Mutating a nanobody against a DUF2524 family protein

The target is a DUF2524 family protein from Bacillaceae, or possibly one domain of it: MMAIYKQMDAMLSKVEETIAMARSEWEEGQKLEYYDQEEYSLLQQRINEVEDELSHLLRSTTPQQRVELERAQARLRQMQNAMILGQ

The starting nanobody, numbered sequentially along its chain: QVQLVESGGGLVQAGGSLRLSCAASGLTISSYAMGWFRQAPGKEREFVAAIFRSGLINYADSVKGRFTISRDNSKNTQYLQMNSLKPEDTAVYYCAAGRRSGLSRGTDADYWGQGTQVTVSS

Predicted complex (target, then binder):
């Protein structure tokens, strides 16, 4: 009961932090026309890990609970796609 | 002319803490991957930690949970907070800055500081 809401809040914060870092590097790389290859790869790996964690949590939620998690998942996938296309 | 100047090294007992600083001039740290490396006598220089321009942080396994890298872009300075120090942490610690190819290997760093000695006694 209380544990699930804390898990959801922690997951949403992790998603937001991950997207913020990836967006920052994506935007800076577009502006400067180069990327730090190690950072870019680490960010893509982090996005994949967070998406896996989010998918696992989604299987433990009711339909009412999952709306915010599904929105977060969509934002992660959008950032992932932007990074693939920005290469 | 780029300079990276480390400070904050010294002698400390095992279990103690130190905070290293690296003040940069001639470059803007928010545009670089900033890092720390260390070299003990008779050993190769090894990666300790990096903070990338996005804010992403990477640590060597040997220091995870004990060391914290951070930066203050307004002071153009990065920091390494070292807690729970062990005798095997004894080394000269170097500030490094790099771009494009990553910092973890050391050989890709564009700039190096002079180093600051950290000695951890038992």
């Amino acid at each position: 009961m209380m544990a699930i809401y804390k898990q959801m809040d922690a997951m949403l914060s992790k998603v937001e932090e991950t997207i913020a870092m990836a967006r920052s590097e994506w935007e800076e790389g577009q502006k400067l026309e180069y990327y730090d290859q190690e950072e870019y790869s680490l960010l893509q790996q982090r996005i994949n890990e967070v998406e896996d964690e989010l998918s696992h949590l989604l299987r433990s939620t009711t339909p009412q609970q999952r709306v915010e998690l599904e929105r977060a998942q969509a934002r992660l996938r959008q950032m992932q796609n932007a990074m693939i296309l920005g290469q | 002319q780029v300079q990276l100047v480390e400070s904050g090294g010294g002698l400390v007992q095992a279990g103690g803490s130190l905070r290293l600083s690296c003040a940069a001039s001639g470059l803007t740290i928010s545009s670089y991957a900033m890092g720390w490396f260390r070299q003990a006598p008779g050993k190769e220089r090894e990666f300790v930690a990096a903070i990338f321009r996005s804010g992403l942080i990477n640590y060597a396994d040997s220091v995870k949970g004990r060391f914290t890298i951070s930066r203050d872009n307004s002071k153009n300075t990065q920091y390494l907070q070292m807690n729970s120090l062990k005798p095997e942490d004894t080394a000269v610690y170097y500030c490094a800055a790099g771009r494009r190819s990553g910092l973890s290997r050391g050989t890709d760093a564009d700039y190096w500081g002079q180093g600051t000695q950290v000695t951890v006694s038992s």

Nothing here has been assayed; every structure and every effect on binding is a model's prediction.

Variant 1. The binder bearing A33R, F52N and S104Y is predicted to stick to the target far worse than the starting design, our first template. In that template, Phe52 of CDR2 packs against target Glu38, Glu39 and Leu42, Ser104 of CDR3 hydrogen-bonds to Glu38 through both backbone and side chain, and Ala33 of CDR1 grazes target Asp36. The variant has no reliable pose. Losing the aromatic ring is a plausible cause, though the three mutations cannot be separated.

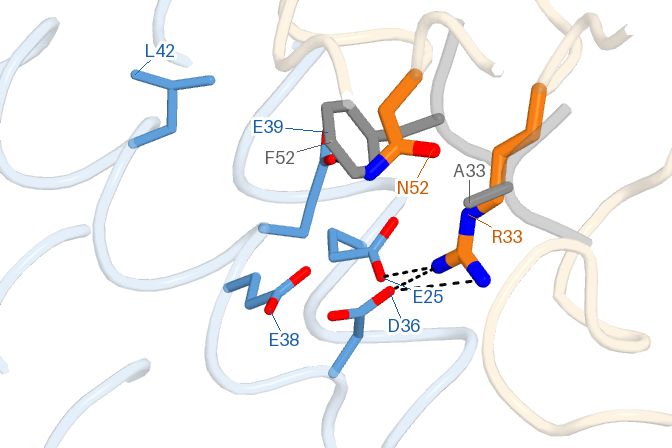
F52N and A33R near target Asp36, Glu38, Glu39 and Leu42, with old side chains gray, new ones orange and target residues blue. The close-ups each come from a single predicted structure, whose polar contacts are dashed; the text counts only contacts that most of the models share.

Variant 2. Introducing F52L and G102L into the binder sharply lowers its predicted affinity, and the model cannot place it with confidence. Leucine keeps position 52 hydrophobic but lacks the flat face that lies against target Glu38, Glu39 and Leu42. Gly102, in CDR3 at the edge of Glu38, also acquires a side chain that may restrict the loop.

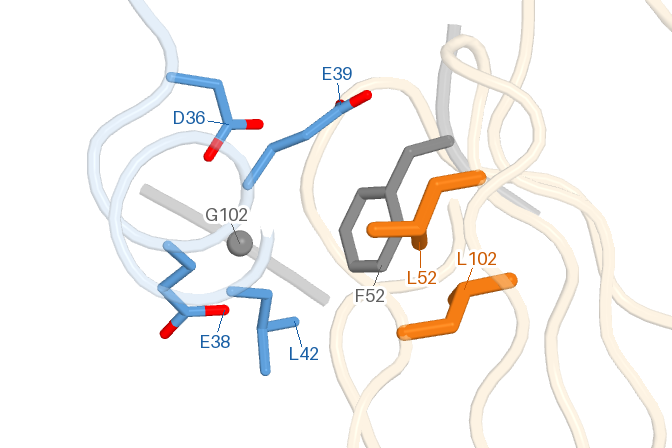
F52L and G102L beside target Asp36, Glu38, Glu39 and Leu42.

Variant 3. With F52Y, R53K and N58I, all in CDR2, the binder is expected to grip the target better. Tyr52 keeps the ring's packing and adds a hydrogen bond to target Glu38. Arg53 packed against target Glu25 and Glu28, formed a salt bridge with Glu25 and hydrogen-bonded to Tyr34; Lys53 instead forms salt bridges with Glu25, Glu28, Asp36 and Glu39. Ile58 packs against target Leu42, which Asn58 only brushed, and binder Ile57 gains a backbone hydrogen bond to target Arg46. A positive charge among carboxylates and a hydrophobic side chain beside leucine both make chemical sense, but the credit is shared. This variant becomes the template.

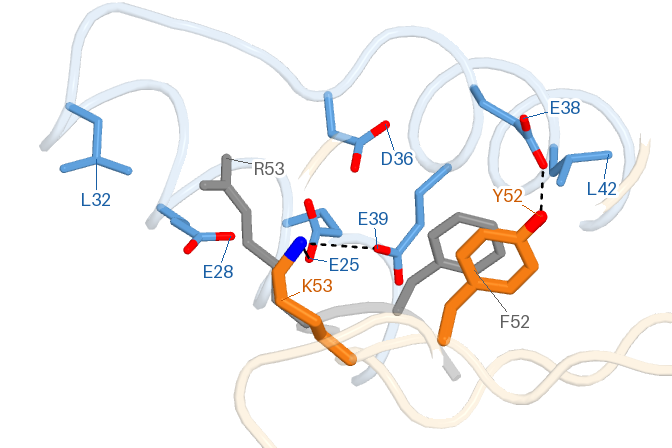
R53K and F52Y among target Glu25, Glu28, Asp36, Glu38, Glu39 and Leu42.

Variant 4. According to the structural model, S54Y with L56Q greatly decreases binding. In the template's CDR2, Ser54 rests on target Met21 and hydrogen-bonds to Glu39 through backbone and side chain, while Leu56 covers target Met21, Leu42 and Leu43. No dependable pose emerges for the variant. Tyrosine probably cannot reproduce serine's short-range bond, and glutamine brings a polar amide to a hydrophobic patch.

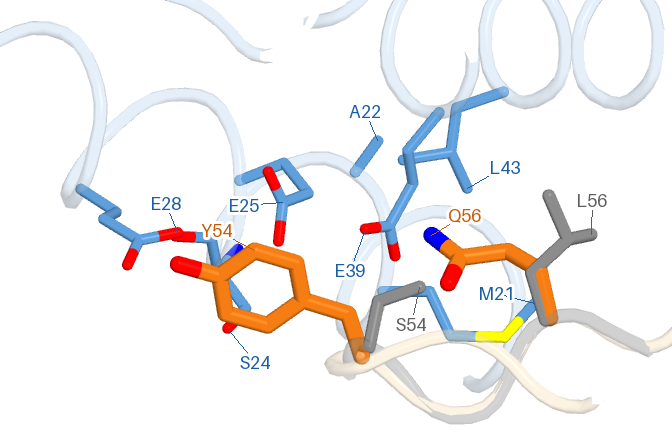
L56Q and S54Y overlaid on the template's pose, near target Met21, Glu25, Glu39 and Leu43.

Variant 5. The binder bearing K53F, S54W and G102K is predicted to hold the target much more weakly than the template does, and its position is uncertain. Phenylalanine cannot make the salt bridges of Lys53, and tryptophan lacks the hydroxyl that Ser54 offers target Glu39. Lysine may also disturb Gly102, whose backbone bonds to target Glu38 in this template.

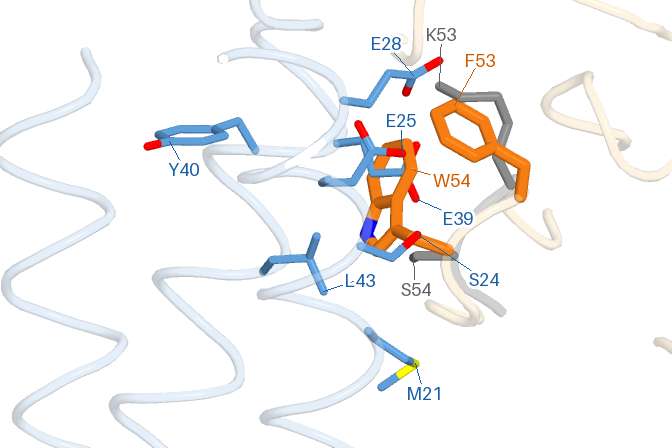
S54W and K53F overlaid on the template's pose, near target Met21, Glu25, Glu28 and Glu39.

Variant 6. Introducing Y52N and L56V causes a large drop in computed affinity, with no credible docking. Asparagine gives up the ring that lies along target Glu38, Glu39 and Leu42. Valine is still hydrophobic, but it is shorter than leucine and may not reach across target Met21, Leu42 and Leu43.

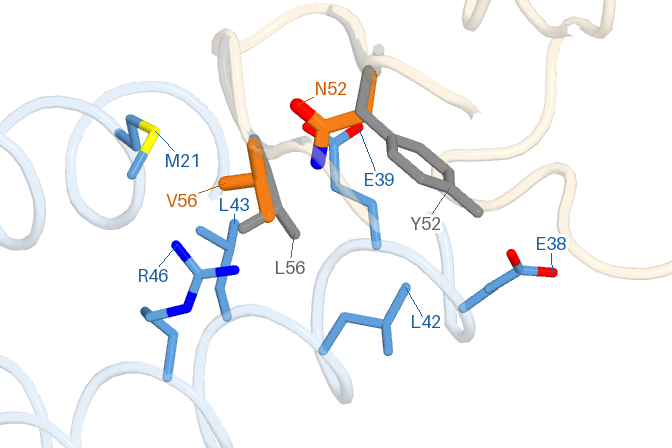
L56V and Y52N overlaid on the template's pose, with target Met21, Glu38, Glu39, Leu42 and Leu43.

Variant 7. With S54N, I58N and G102D, the modelled grip is far worse, and the complex cannot be trusted in detail. Asn54 can donate hydrogen bonds, though at a different reach from serine's bond to target Glu39. Position 58 reverts to the residue that hardly met target Leu42. Asp102 brings a negative charge near target Glu38, so repulsion may contribute.

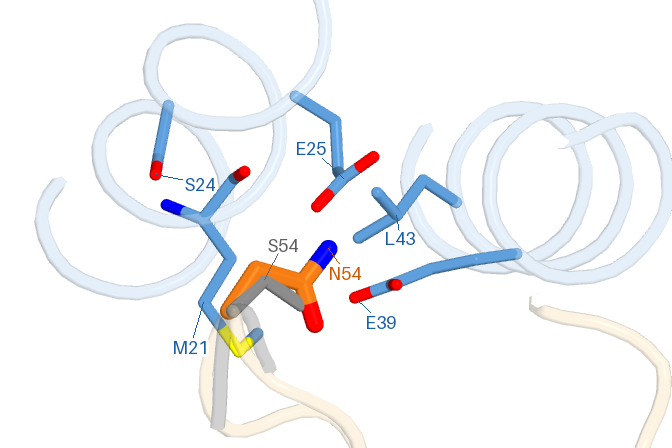
S54N overlaid on the template's pose, near target Met21, Glu25 and Glu39.

Variant 8. In the model, G55N, L56D and L103F together decrease binding steeply and leave no convincing pose. Gly55 only skims target Met21, and Leu103 holds target Glu38 through its backbone, which phenylalanine could in principle also do. The clearest suspect is Asp56, since burying a carboxylate against target Met21, Leu42 and Leu43 should be costly.

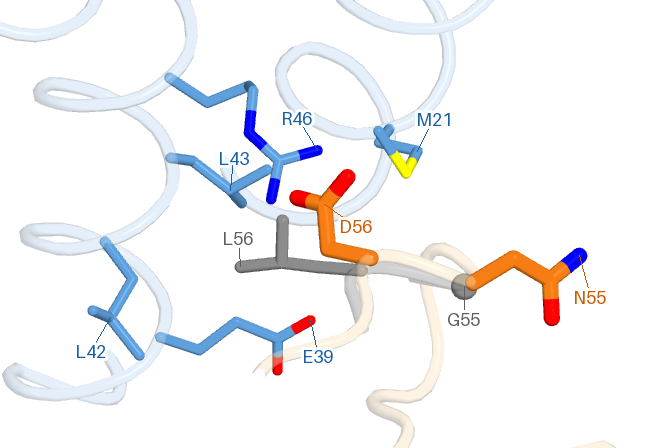
L56D and G55N overlaid on the template's pose, near target Met21, Leu42, Leu43 and Arg46.

Variant 9. The binder bearing K53R and S54G is expected to stick far less well than the template, and its placement is unresolved. Arginine keeps the charge facing the target's acidic cluster and was compatible with a pose in the starting design. That points tentatively to Gly54, which has no hydroxyl for target Glu39 and may loosen the loop.

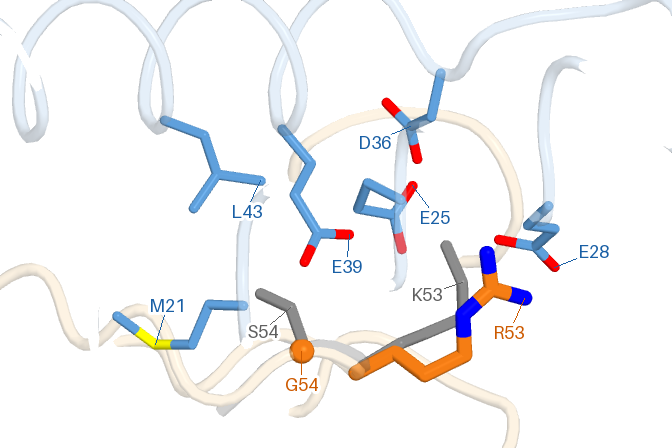
K53R and S54G overlaid on the template's pose, with target Glu25, Glu28, Asp36 and Glu39.

Variant 10. Introducing Y52R and S54R lowers predicted affinity by a wide margin, again without a reliable pose. Extra positive charge might seem to suit target Glu38 and Glu39, but these long, flexible side chains replace a packed ring and a compact hydrogen bond donor. Shape probably matters here as well as charge.

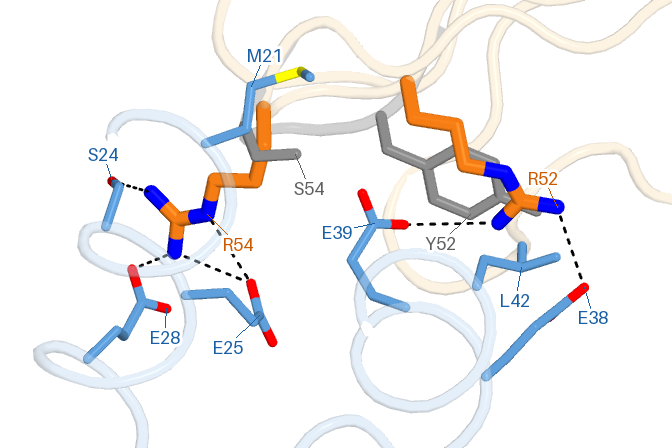
S54R and Y52R near target Met21, Glu25, Glu38, Glu39 and Leu42.

Variant 11. With R99N and S104G, both in CDR3, the binder is predicted to grip the target better. Asn99 grazes target Asp36, just as arginine did. Gly104 keeps the backbone hydrogen bond to target Glu38 and loses serine's side-chain bond. Elsewhere, binder Lys53 loses its salt bridge to Glu39, and binder Gly102 its backbone bond to Glu38. These contacts do not explain the gain; glycine may let the loop settle more comfortably, but that is conjecture. Both mutations pass into the new template.

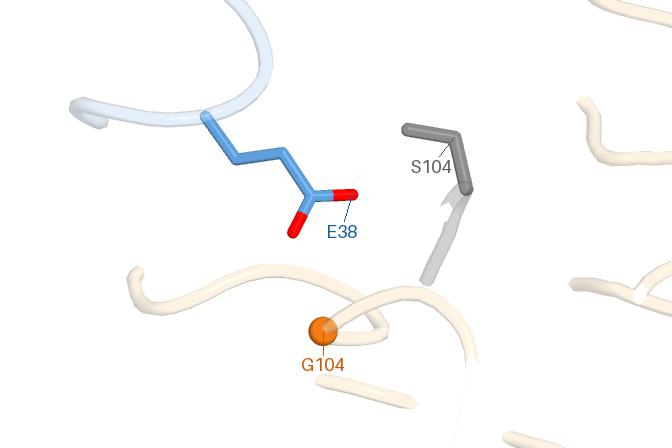
S104G beside target Glu38, with the previous binder overlaid on the variant's pose.

Variant 12. According to the model, S101M with G102M greatly decreases binding. Both CDR3 positions go from marginal contact with target Glu38 to backbone hydrogen bonds with it. Meanwhile, binder Lys53 loses its salt bridges to target Glu25 and Asp36. The methionines may shift the binder, so that a local gain costs more valuable contacts in CDR2.

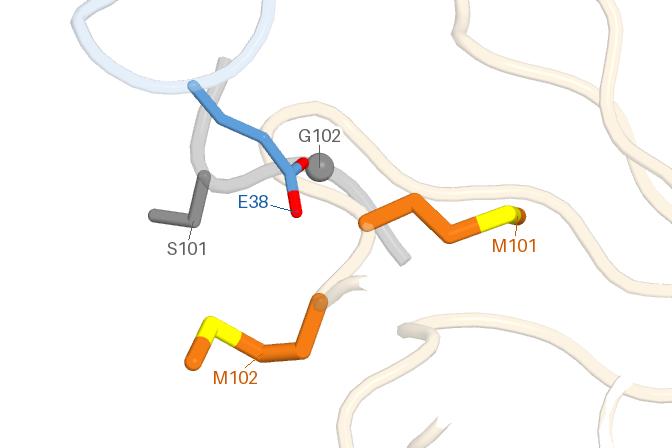
S101M and G102M beside target Glu38, with the previous binder overlaid on the variant's pose.

Variant 13. The binder bearing S54D and G55N is predicted to adhere much worse than the template, with no well-defined complex. Ser54 bonds to target Glu39, whereas aspartate would be expected to repel it. Replacing Gly55, next to target Met21, could also alter the CDR2 turn.

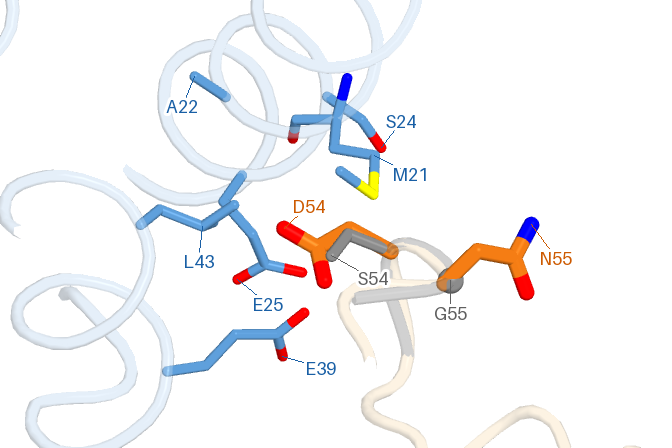
S54D and G55N overlaid on the template's pose, near target Met21, Glu25 and Glu39.

Variant 14. Introducing Y52L and L103E strongly reduces the computed affinity and leaves the docking in doubt. Leu52 has neither the ring nor the hydroxyl that tyrosine presents to target Glu38. Glu103 adds a negative charge at a position whose backbone bonds to that same glutamate, so both mutations may weaken the hold on it.

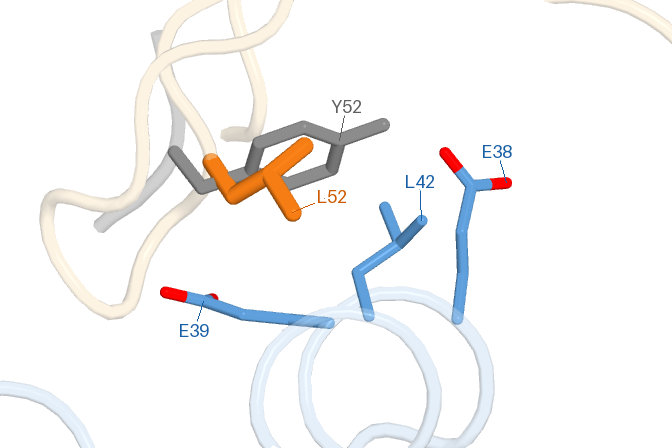
Y52L overlaid on the template's pose, with target Glu38, Glu39 and Leu42.

Variant 15. With S54H, I57Q and S101H, the modelled grip is worse, though a pose survives. His54 keeps the backbone bond to target Glu39 and packs against it, and it both packs against and hydrogen-bonds to target Ser24, Glu25 and Glu28. Serine's side-chain bond to Glu39 and its contact with Met21 disappear, as does the salt bridge from binder Lys53 to Glu25. Gln57 retains the backbone bond to target Arg46, and position 101 still scarcely reaches Glu38. A larger residue can therefore fit at 54, but it seems to compete with Lys53.

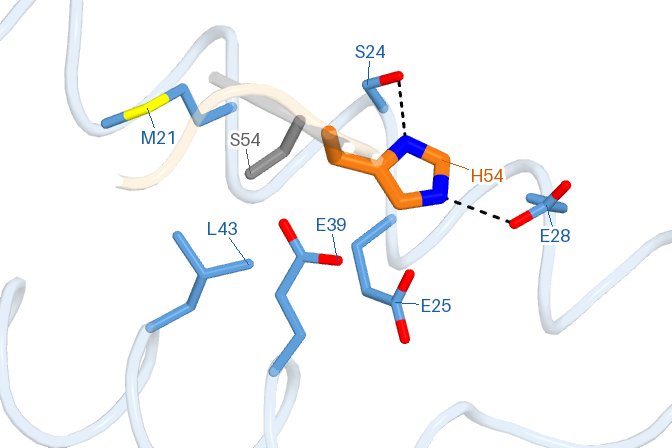
S54H among target Met21, Ser24, Glu25, Glu28 and Glu39.

Variant 16. The model predicts that Y52W, S54V and L56N decrease binding drastically, and it finds no trustworthy pose. Tryptophan is aromatic, but bulkier than tyrosine and without its hydroxyl for target Glu38. Valine offers no side-chain bond to target Glu39. Asparagine is probably a poor substitute for Leu56, which in this template lies against target Met21, Leu42, Leu43 and Arg46.

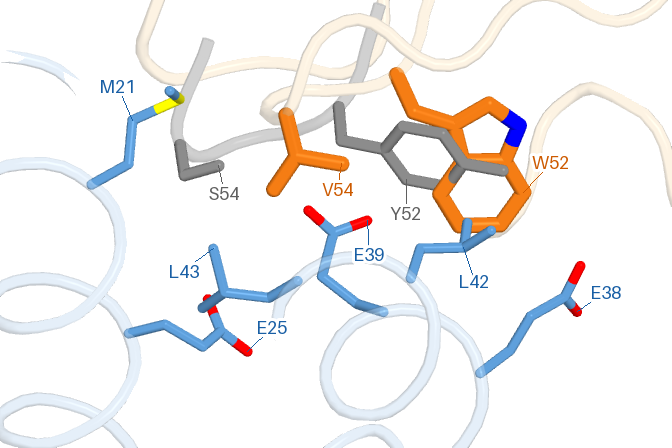
Y52W and S54V near target Met21, Glu38, Glu39 and Leu42.

Variant 17. The binder bearing Y52G, K53E and S101I is expected to stick far worse than the template and cannot be placed reliably. Glycine removes all the side-chain contacts of Tyr52, while Glu53 reverses the charge facing target Glu25, Glu28 and Asp36. Either could account for the loss, which obscures any effect of replacing the peripheral Ser101.

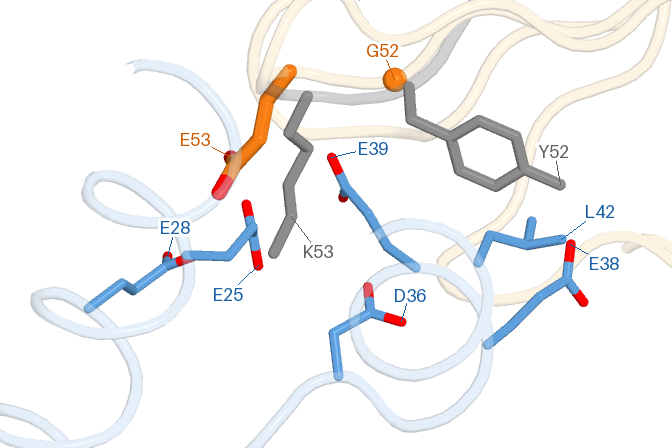
K53E and Y52G overlaid on the template's pose, with target Glu25, Glu28, Asp36, Glu38 and Leu42.

Variant 18. Introducing S54F and L56R brings a steep fall in predicted affinity and an indeterminate pose. Phenylalanine has no polar group for target Glu39. Arginine puts a charge on the target's hydrophobic patch, close to the like-charged target Arg46, which probably compounds the problem.

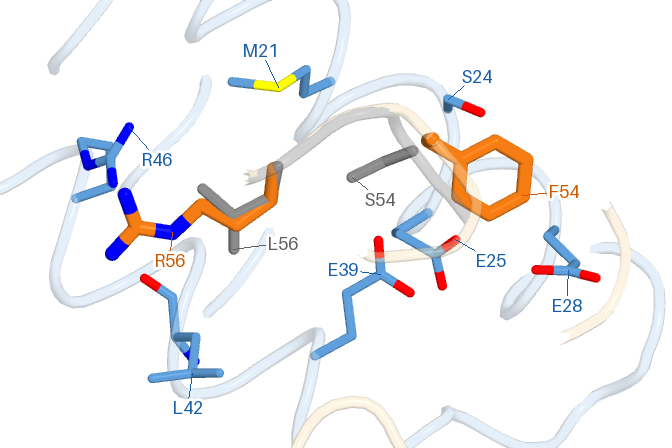
S54F and L56R overlaid on the template's pose, near target Met21, Glu39, Leu42 and Arg46.

Variant 19. With S54F and R100G, the computed grip is far weaker, and no pose is convincing. Phe54 again removes the hydroxyl that bonds to target Glu39, this time with Leu56 intact. Gly100, in CDR3, also forfeits arginine's packing against target Tyr34, so neither mutation can be blamed alone.

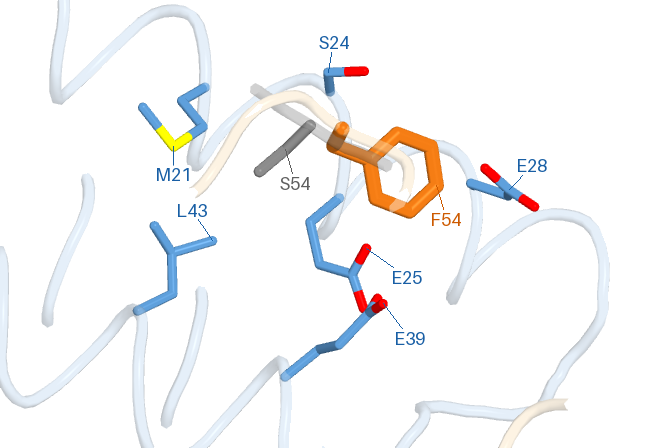
S54F near target Met21, Glu25, Glu28 and Glu39.

The best design overall is variant 11, which carries F52Y, R53K, N58I, R99N and S104G. It is predicted to bind far better than the starting nanobody, with moderate confidence in the modelled interface.

Its sequence is: QVQLVESGGGLVQAGGSLRLSCAASGLTISSYAMGWFRQAPGKEREFVAAIYKSGLIIYADSVKGRFTISRDNSKNTQYLQMNSLKPEDTAVYYCAAGNRSGLGRGTDADYWGQGTQVTVSS

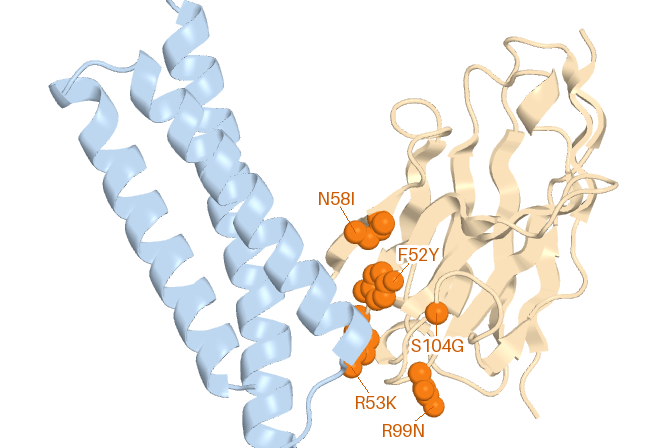
The whole final complex, with the target pale blue, the binder pale orange and the side chains that differ from the start as orange spheres.

Against this target, the predictions favor a CDR2 that matches an acidic cluster and a neighboring hydrophobic patch. Binder position 52 suits an aromatic ring along target Glu38, Glu39 and Leu42, with tyrosine adding a hydrogen bond. Position 53 suits a positive charge, with lysine reaching target Glu25, Glu28 and Asp36. Position 54 suits serine, bonded to target Glu39; every variant replacing it is predicted to bind worse. Leu56 and Ile58 supply hydrophobic cover around target Met21, Leu42 and Leu43, and the backbone between them bonds to target Arg46.

In CDR3, the favored arrangement has Arg100 against target Tyr34 and the backbones of residues 103 and 104 bonded to target Glu38, with glycine at 102 and 104. The predictions discourage negative charges beside the target's carboxylates, polar or charged residues at 56, losing the ring at 52, and new contacts that cost Lys53 its bridge to target Glu25. Because every variant combines mutations, these preferences are inferred from recurring patterns and not from any single substitution.